# Nanobody interface review: a tautomerase family protein from Micrococcales

Target sequence: MPHIRVDLHESHRPRMAEISSALHASLVEGLVMPDDDLFQIFTLHAEGELVFSPTFPEAERDDIIYIQVLASHGYTPELKQQMYAAMVKNMAAIGIRQDTLLVSIVEIDGANNWHSPAKPVAA

Starting nanobody, numbered sequentially along the chain rather than by an antibody scheme: QVQLVETGGGLVQAGGSLRLSCAASGNTDNLFMMGWYRQAPGKQRELVAAINYQGNTNYADSVQGRFTISRDNAKNAVYLQMNSLTPEDTAVYFCNAALYDPESGFRLIHYWGQGTQVTVSS

Modelled complex:
Amino acid sequence: MPHIRVDLHESHRPRMAEISSALHASLVEGLVMPDDDLFQIFTLHAEGELVFSPTFPEAERDDIIYIQVLASHGYTPELKQQMYAAMVKNMAAIGIRQDTLLVSIVEIDGANNWHSPAKPVAA
Amino acid sequence: QVQLVETGGGLVQAGGSLRLSCAASGNTDNLFMMGWYRQAPGKQRELVAAINYQGNTNYADSVQGRFTISRDNAKNAVYLQMNSLTPEDTAVYFCNAALYDPESGFRLIHYWGQGTQVTVSS
Repeated sequence: MPHIRVDLHESHRPRMAEISSALHASLVEGLVMPDDDLFQIFTLHAEGELVFSPTFPEAERDDIIYIQVLASHGYTPELKQQMYAAMVKNMAAIGIRQDTLLVSIVEIDGANNWHSPAKPVAA
Repeated sequence: QVQLVETGGGLVQAGGSLRLSCAASGNTDNLFMMGWYRQAPGKQRELVAAINYQGNTNYADSVQGRFTISRDNAKNAVYLQMNSLTPEDTAVYFCNAALYDPESGFRLIHYWGQGTQVTVSS
């Protein structure tokens, strides 16, 4: 059950549904996630709260979107690469340039990752 | 423990077709996805195609439109239909199964087949 944390400028507020859908599609396509495994946190920022280099390493960005994917350990490097490629493709399809994206996968060991069971086991 | 048995590799002329099969046996509870990876001599391993229990698929760009992955859930089997083959498709193809292990907090555990050679002659 991976989840995504996204930090982006408040100007994206009118298009949040598109961004949510693009990022979810990227996990489904790249990490082969189930369709209903959807967990996302968006934090919208005022001007000046997102600090970034306009040019490093080779960019011409005037905006940034920071994307952290918290996922269980075990995805192969190949699956991770497909997720990054899917994010670039799906975000470009809604007009978001690849040089505005900064993506990290934060792997969580199974002992450090809990969710509620579907129902309690009766005593 | 899961064992994977691959069949269908071999020699084929360019433009031809092959169908790979892989069946999973053993404890297949929590089988999440199956797929195919390939490795040619002197190259890094690459993902070819994957399919999850819901039928969602992923394909490498190099095979999109030519290869089709499918799954038979009743048999815990995965198939790779390879059409319009070119010499660049020559590689050892490995079946992969990934299971969620609920005792490790849903870490993905991978099992691999022995590999089957696909050779495409010009």

All structures and binding outcomes here were computed, and none was measured.

## CDR1 and the CDR3 contacts near target His73

The first design changed binder Met33 to Ile and Arg107 to Glu. Met33 had rested on target Val32 and Leu79, while Arg107 lay against target His73 and formed a salt bridge with Asp109. Predicted binding with the pair improved greatly, making this the running best. Ile33 kept only Val32. Glu107 kept His73 and gained contact with Gly110, including a hydrogen bond to its backbone. That bond may have offset placing a like charge near Asp109, but neither substitution was tested alone.

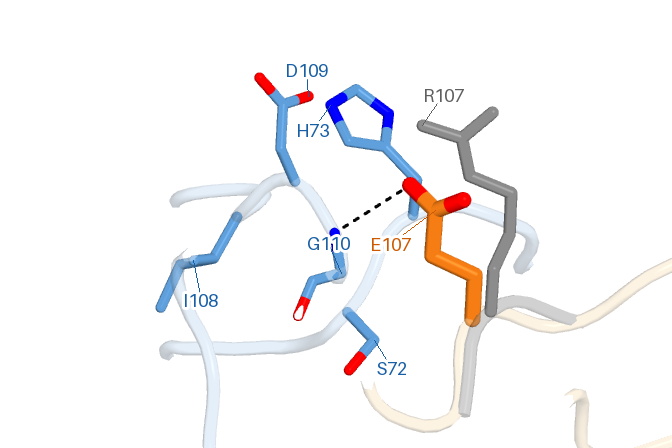
Arg107 to Glu near target His73, Asp109 and Gly110, with the old side chain gray, the new one orange and target residues blue. Only one of the repeated predictions is pictured each time, with dashes for its possible hydrogen bonds; the text goes by what most predictions agree on, which may be fewer bonds.

Next came binder Phe106 to Thr and Leu108 to His. Phe106 had touched target His115, and Leu108 lay on target Gly74 and Tyr75 with a backbone-to-backbone hydrogen bond to His73. The pair's effect on the target: probable severe impairment. No reliable pose emerged, perhaps because two hydrophobic contacts became polar at once.

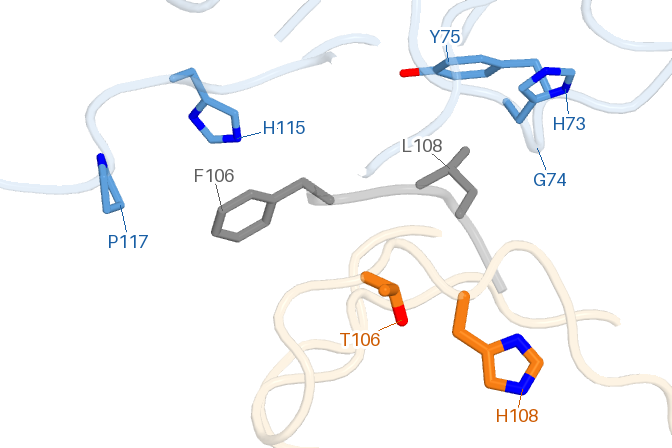
Phe106 to Thr and Leu108 to His, overlaid on the earlier design's pose, near target His73, Gly74, Tyr75 and His115.

## The target's 28–37 stretch and the CDR3 flank

Binder Asn56 to Lys replaced a residue that touched target Val28 and hydrogen-bonded to Asp35 and the Met33 backbone. The variant's predicted affinity sank below the running best. Lys56 kept Val28 and formed a salt bridge with Asp35, but lost the backbone bond. A short amide's hydrogen bonds may suit this site better than a flexible, exposed charge.

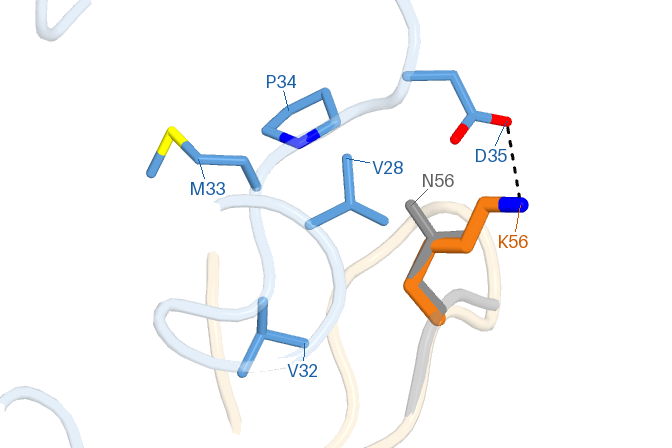
Asn56 to Lys beside target Val28, Met33 and Asp35.

Binder Phe106 to Tyr and His110 to Glu were tried together, at residues that had touched target His115 and hydrogen-bonded to the target Gly74 backbone, respectively. Binding dropped steeply, per the model. Tyr106 found no stable contact, and Glu110 only grazed target Gly74 and Thr76. Binder Asn56 also lost two of its contacts. Glutamate normally cannot donate a hydrogen bond as histidine can, which may explain part of the decline.

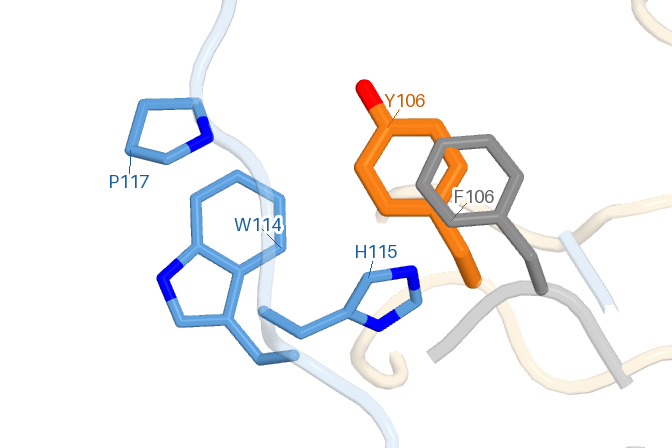
Phe106 to Tyr near target Trp114, His115 and Pro117.

Binder Tyr100 to Trp enlarged a residue that had only brushed target Asp37. Modelled binding with Trp100 improved, and this became the running best. The tryptophan lay against target Pro34, so its larger ring probably reached nonpolar surface that tyrosine had missed.

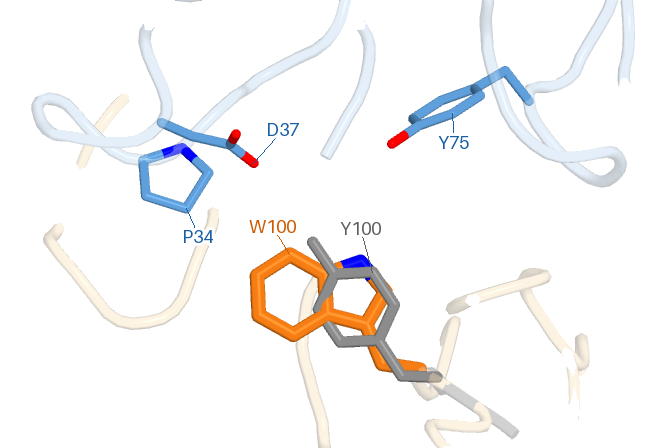
Tyr100 to Trp near target Pro34, Asp37 and Tyr75.

The next design combined binder Tyr53 to Met with Leu108 to Asn. Tyr53 had rested on target Pro34, and Leu108 on the target's His73–Tyr75 segment. The predicted verdict on this pair: major impairment. The model could not place the nanobody with confidence. Losing the ring on Pro34, the nonpolar cover on Tyr75, or both could have been responsible.

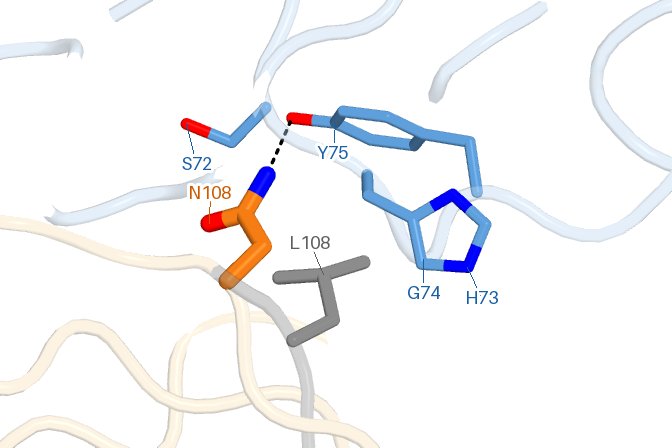
Leu108 to Asn beside target His73, Gly74 and Tyr75.

## Target Pro34, Gln82 and their surroundings

Binder Phe32 to Asp and Tyr59 to Gly altered a ring seated on target Met33 and Pro34 and another that skimmed target Gln82. This variant's affinity probably fell far below the running best. Asp32 made no lasting contact, Gly59 remained marginal, and binder Trp100 left Pro34. Aspartate likely suited that nonpolar patch poorly, and glycine may have loosened CDR2.

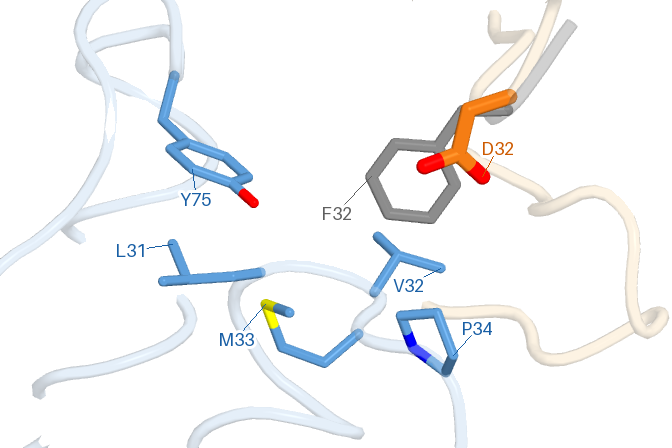
Phe32 to Asp near target Met33, Pro34 and Tyr75.

Three binder substitutions followed: Asn58 to Thr, Ser104 to Lys and Phe106 to Leu. Asn58 had hydrogen-bonded to the backbone of target Glu29 and Gly30 and touched Gln82. Ser104 had grazed target Gly110, and Phe106 lay on His115. Computed binding rose, and all three entered the running best. Thr58 gave up Gly30 but kept Glu29, touched Val32 and hydrogen-bonded to Gln82. Lys104 settled against target Gly110, and Leu106 reached both Met1 and His115. Binder Leu47 also gained target Leu79, and the binder Tyr59 backbone bonded to Gln82. Broader packing plausibly helped, though the credit could not be divided.

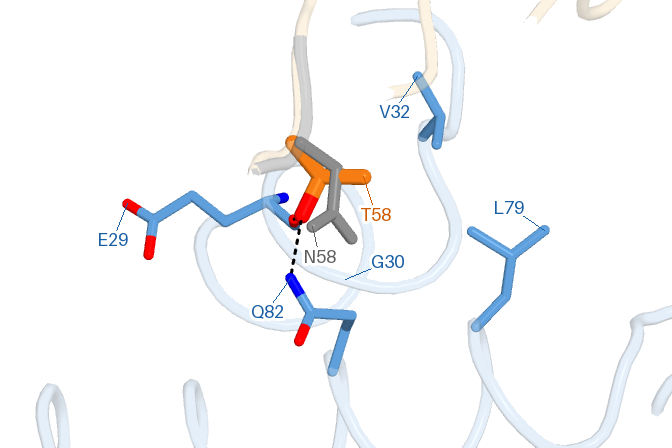
Asn58 to Thr among target Glu29, Gly30, Val32 and Gln82.

Binder Asn52 to Phe and Tyr53 to Phe came next. Asn52 had touched target Val32 and hydrogen-bonded to the backbone of Val32 and Met33, while Tyr53 rested on Pro34. Predicted binding with both phenylalanines worsened sharply, and no dependable pose was found. A bulky ring at 52 cannot reproduce the amide's hydrogen bonds, making it the likelier cause.

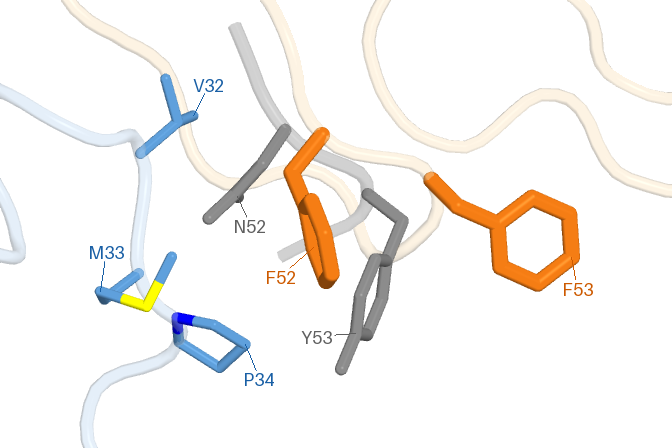
Asn52 to Phe and Tyr53 to Phe beside target Val32, Met33 and Pro34.

Another design made binder Asn56 to Gly, Tyr59 to Phe and Leu108 to Ile. The old residues had engaged target Val28, Met33 and Asp35, target Gln82, and target His73–Tyr75, respectively. The trio's effect on binding: probable heavy impairment. Phe59 and Ile108 preserved their predecessors' contacts, but Gly56 merely brushed target Val32. Binder Asn52 lost its bond to target Met33, and binder Trp100 and Lys104 lost their packing. The contacts pointed toward the missing Asn56 side chain without isolating it.

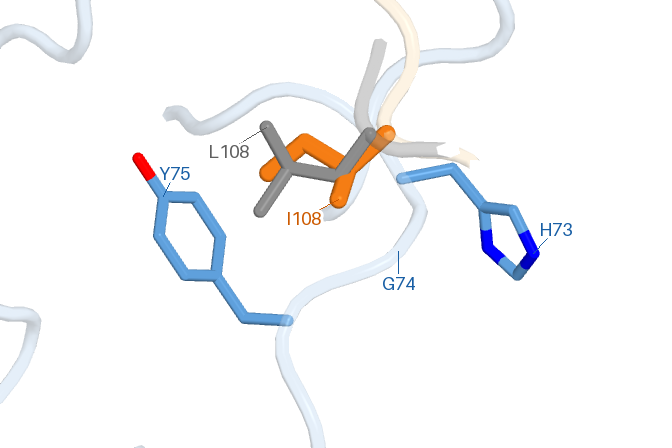
Leu108 to Ile against target His73, Gly74 and Tyr75.

## The CDR3 tip

Binder Pro102 to Asn, Gly105 to Tyr and Leu106 to Met were introduced together. Pro102 had no persistent contact, the Gly105 backbone bonded to target Ser72, and Leu106 touched target Met1 and His115. The variant's expected affinity slipped below the running best. Asn102 stayed unengaged, Tyr105 met target Gly110 and Ala111, and Met106 took over the Ser72 bond while losing Met1 and His115. Binder Trp100 and Lys104 also lost their contacts, suggesting that replacing the proline and glycine had reshaped the loop.

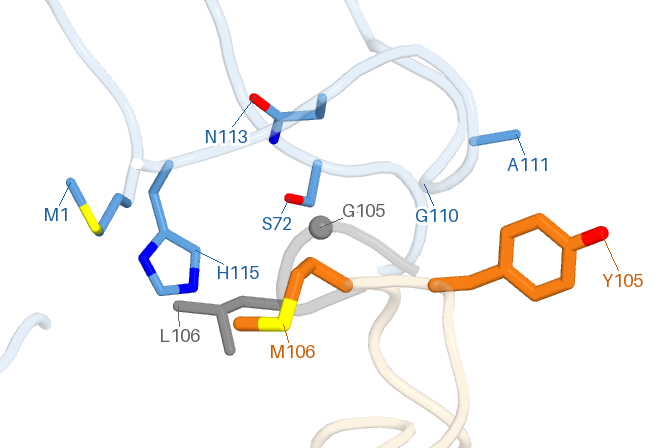
Gly105 to Tyr and Leu106 to Met near target Met1, Ser72, Gly110, Ala111 and His115.

## Target Val32–Pro34 and His73–Tyr75

Binder Tyr53 to Phe was then tried alone, at the ring lying on target Pro34. Binding held about steady, per the model, and Tyr53 was retained. Phe53 made the same contact, so the hydroxyl seemed dispensable. This strengthened the case against Phe52 in the earlier pair.

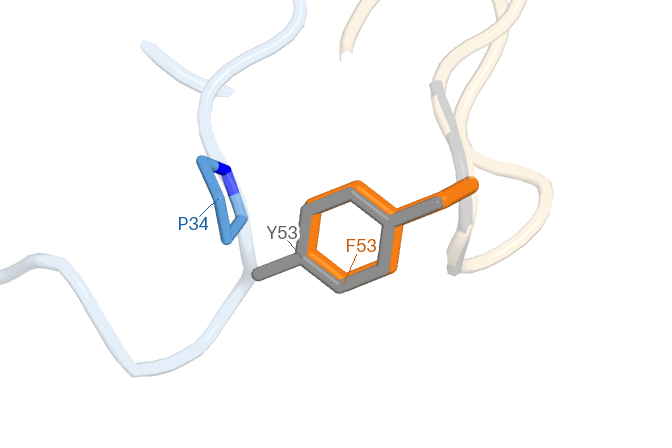
Tyr53 to Phe against target Pro34.

Binder Phe32 to Arg was paired with Thr58 to Asn. Phe32 had covered target Met33 and Pro34, and Thr58 engaged target Glu29, Val32 and Gln82. Modelled binding with these substitutions worsened greatly. Arg32 held no stable contact, Asn58 resumed its original interactions, and binder Ile33 and Leu47 lost target Val32 and Leu79, respectively. As with aspartate, a charge at 32 appeared to be a poor replacement for the ring, although reverting 58 may have contributed.

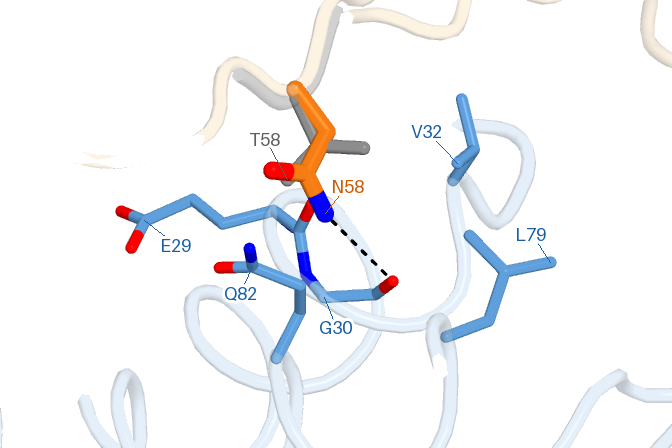
Thr58 to Asn among target Glu29, Gly30, Val32 and Gln82.

Binder Tyr59 to Gly and Leu108 to Phe changed residues whose backbones had bonded to target Gln82 and His73, respectively. Their joint effect on the target: a probable large loss of binding. Gly59 kept its bond. Phe108 still lay on target Gly74 and Tyr75 but lost the His73 bond, and binder Trp100, Lys104 and Glu107 all lost packing contacts. The larger ring may have displaced CDR3, though Gly59 had also appeared in an earlier design predicted to bind much more weakly.

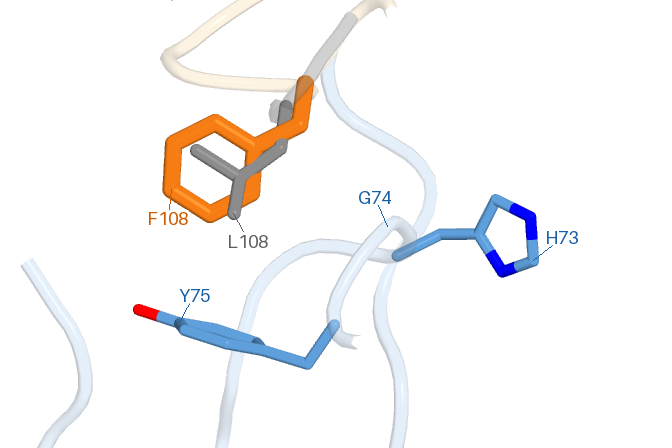
Leu108 to Phe beside target His73, Gly74 and Tyr75.

Binder Ala50 to Asn was combined with Tyr53 to Arg. Ala50 had lightly touched target Val32 and Leu79, and Tyr53 sat on Pro34. This variant's affinity probably sank far below the running best, with no trustworthy pose. Asparagine may have crowded a nonpolar space, while arginine removed the ring from Pro34.

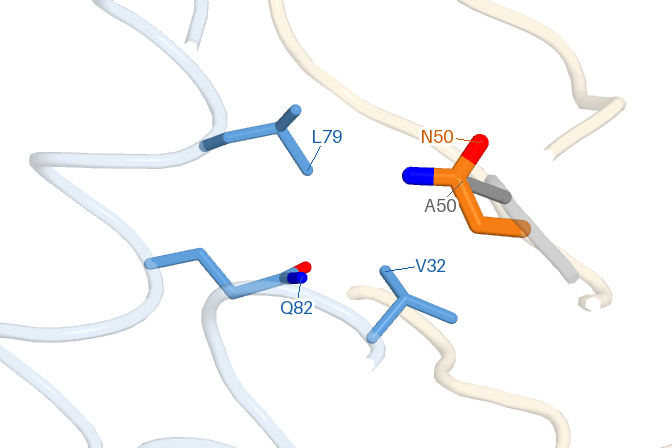
Ala50 to Asn near target Val32, Leu79 and Gln82.

## What the target wants from a binder

The best design carried Met33 to Ile, Asn58 to Thr, Tyr100 to Trp, Ser104 to Lys, Phe106 to Leu and Arg107 to Glu. It was predicted to bind far better than the start, with a confidently modelled interface.

Final sequence: QVQLVETGGGLVQAGGSLRLSCAASGNTDNLFIMGWYRQAPGKQRELVAAINYQGNTTYADSVQGRFTISRDNAKNAVYLQMNSLTPEDTAVYFCNAALWDPEKGLELIHYWGQGTQVTVSS

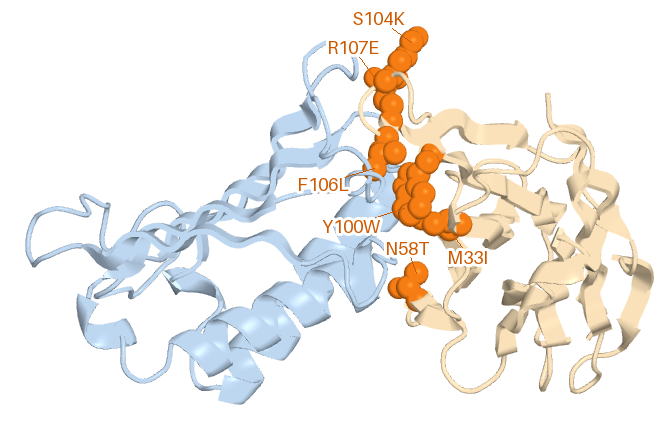
The final complex, with the target pale blue, the binder pale orange and the side chains that differ from the start as orange spheres.

The predictions favored aromatic rings around target Pro34: binder Phe32, Tyr or Phe at 53, and Trp100. They also favored small polar side chains at binder Asn52, Asn56 and Thr58, bonding to the target backbone between Glu29 and Met33, with Ile33 against target Val32.

In CDR3, the preferred arrangement placed Leu108 along target His73–Tyr75, Leu106 on Met1 and His115, Lys104 and Glu107 by Gly110, and binder His110 on the Gly74 backbone. Framework Tyr37, Arg45 and Leu47 engaged target Thr76, Glu78 and Leu79, but were never varied.

The predictions argued against charges at binder 32, 53 or 56, bulk at 50 or 52, glycine at 56 or 59, and replacing Leu108, Gly105 or His110. Apart from Lys56, these warnings came from combined substitutions and remain provisional. Overall, ring packing and hydrogen bonds to the target backbone appeared to be better guides than added salt bridges.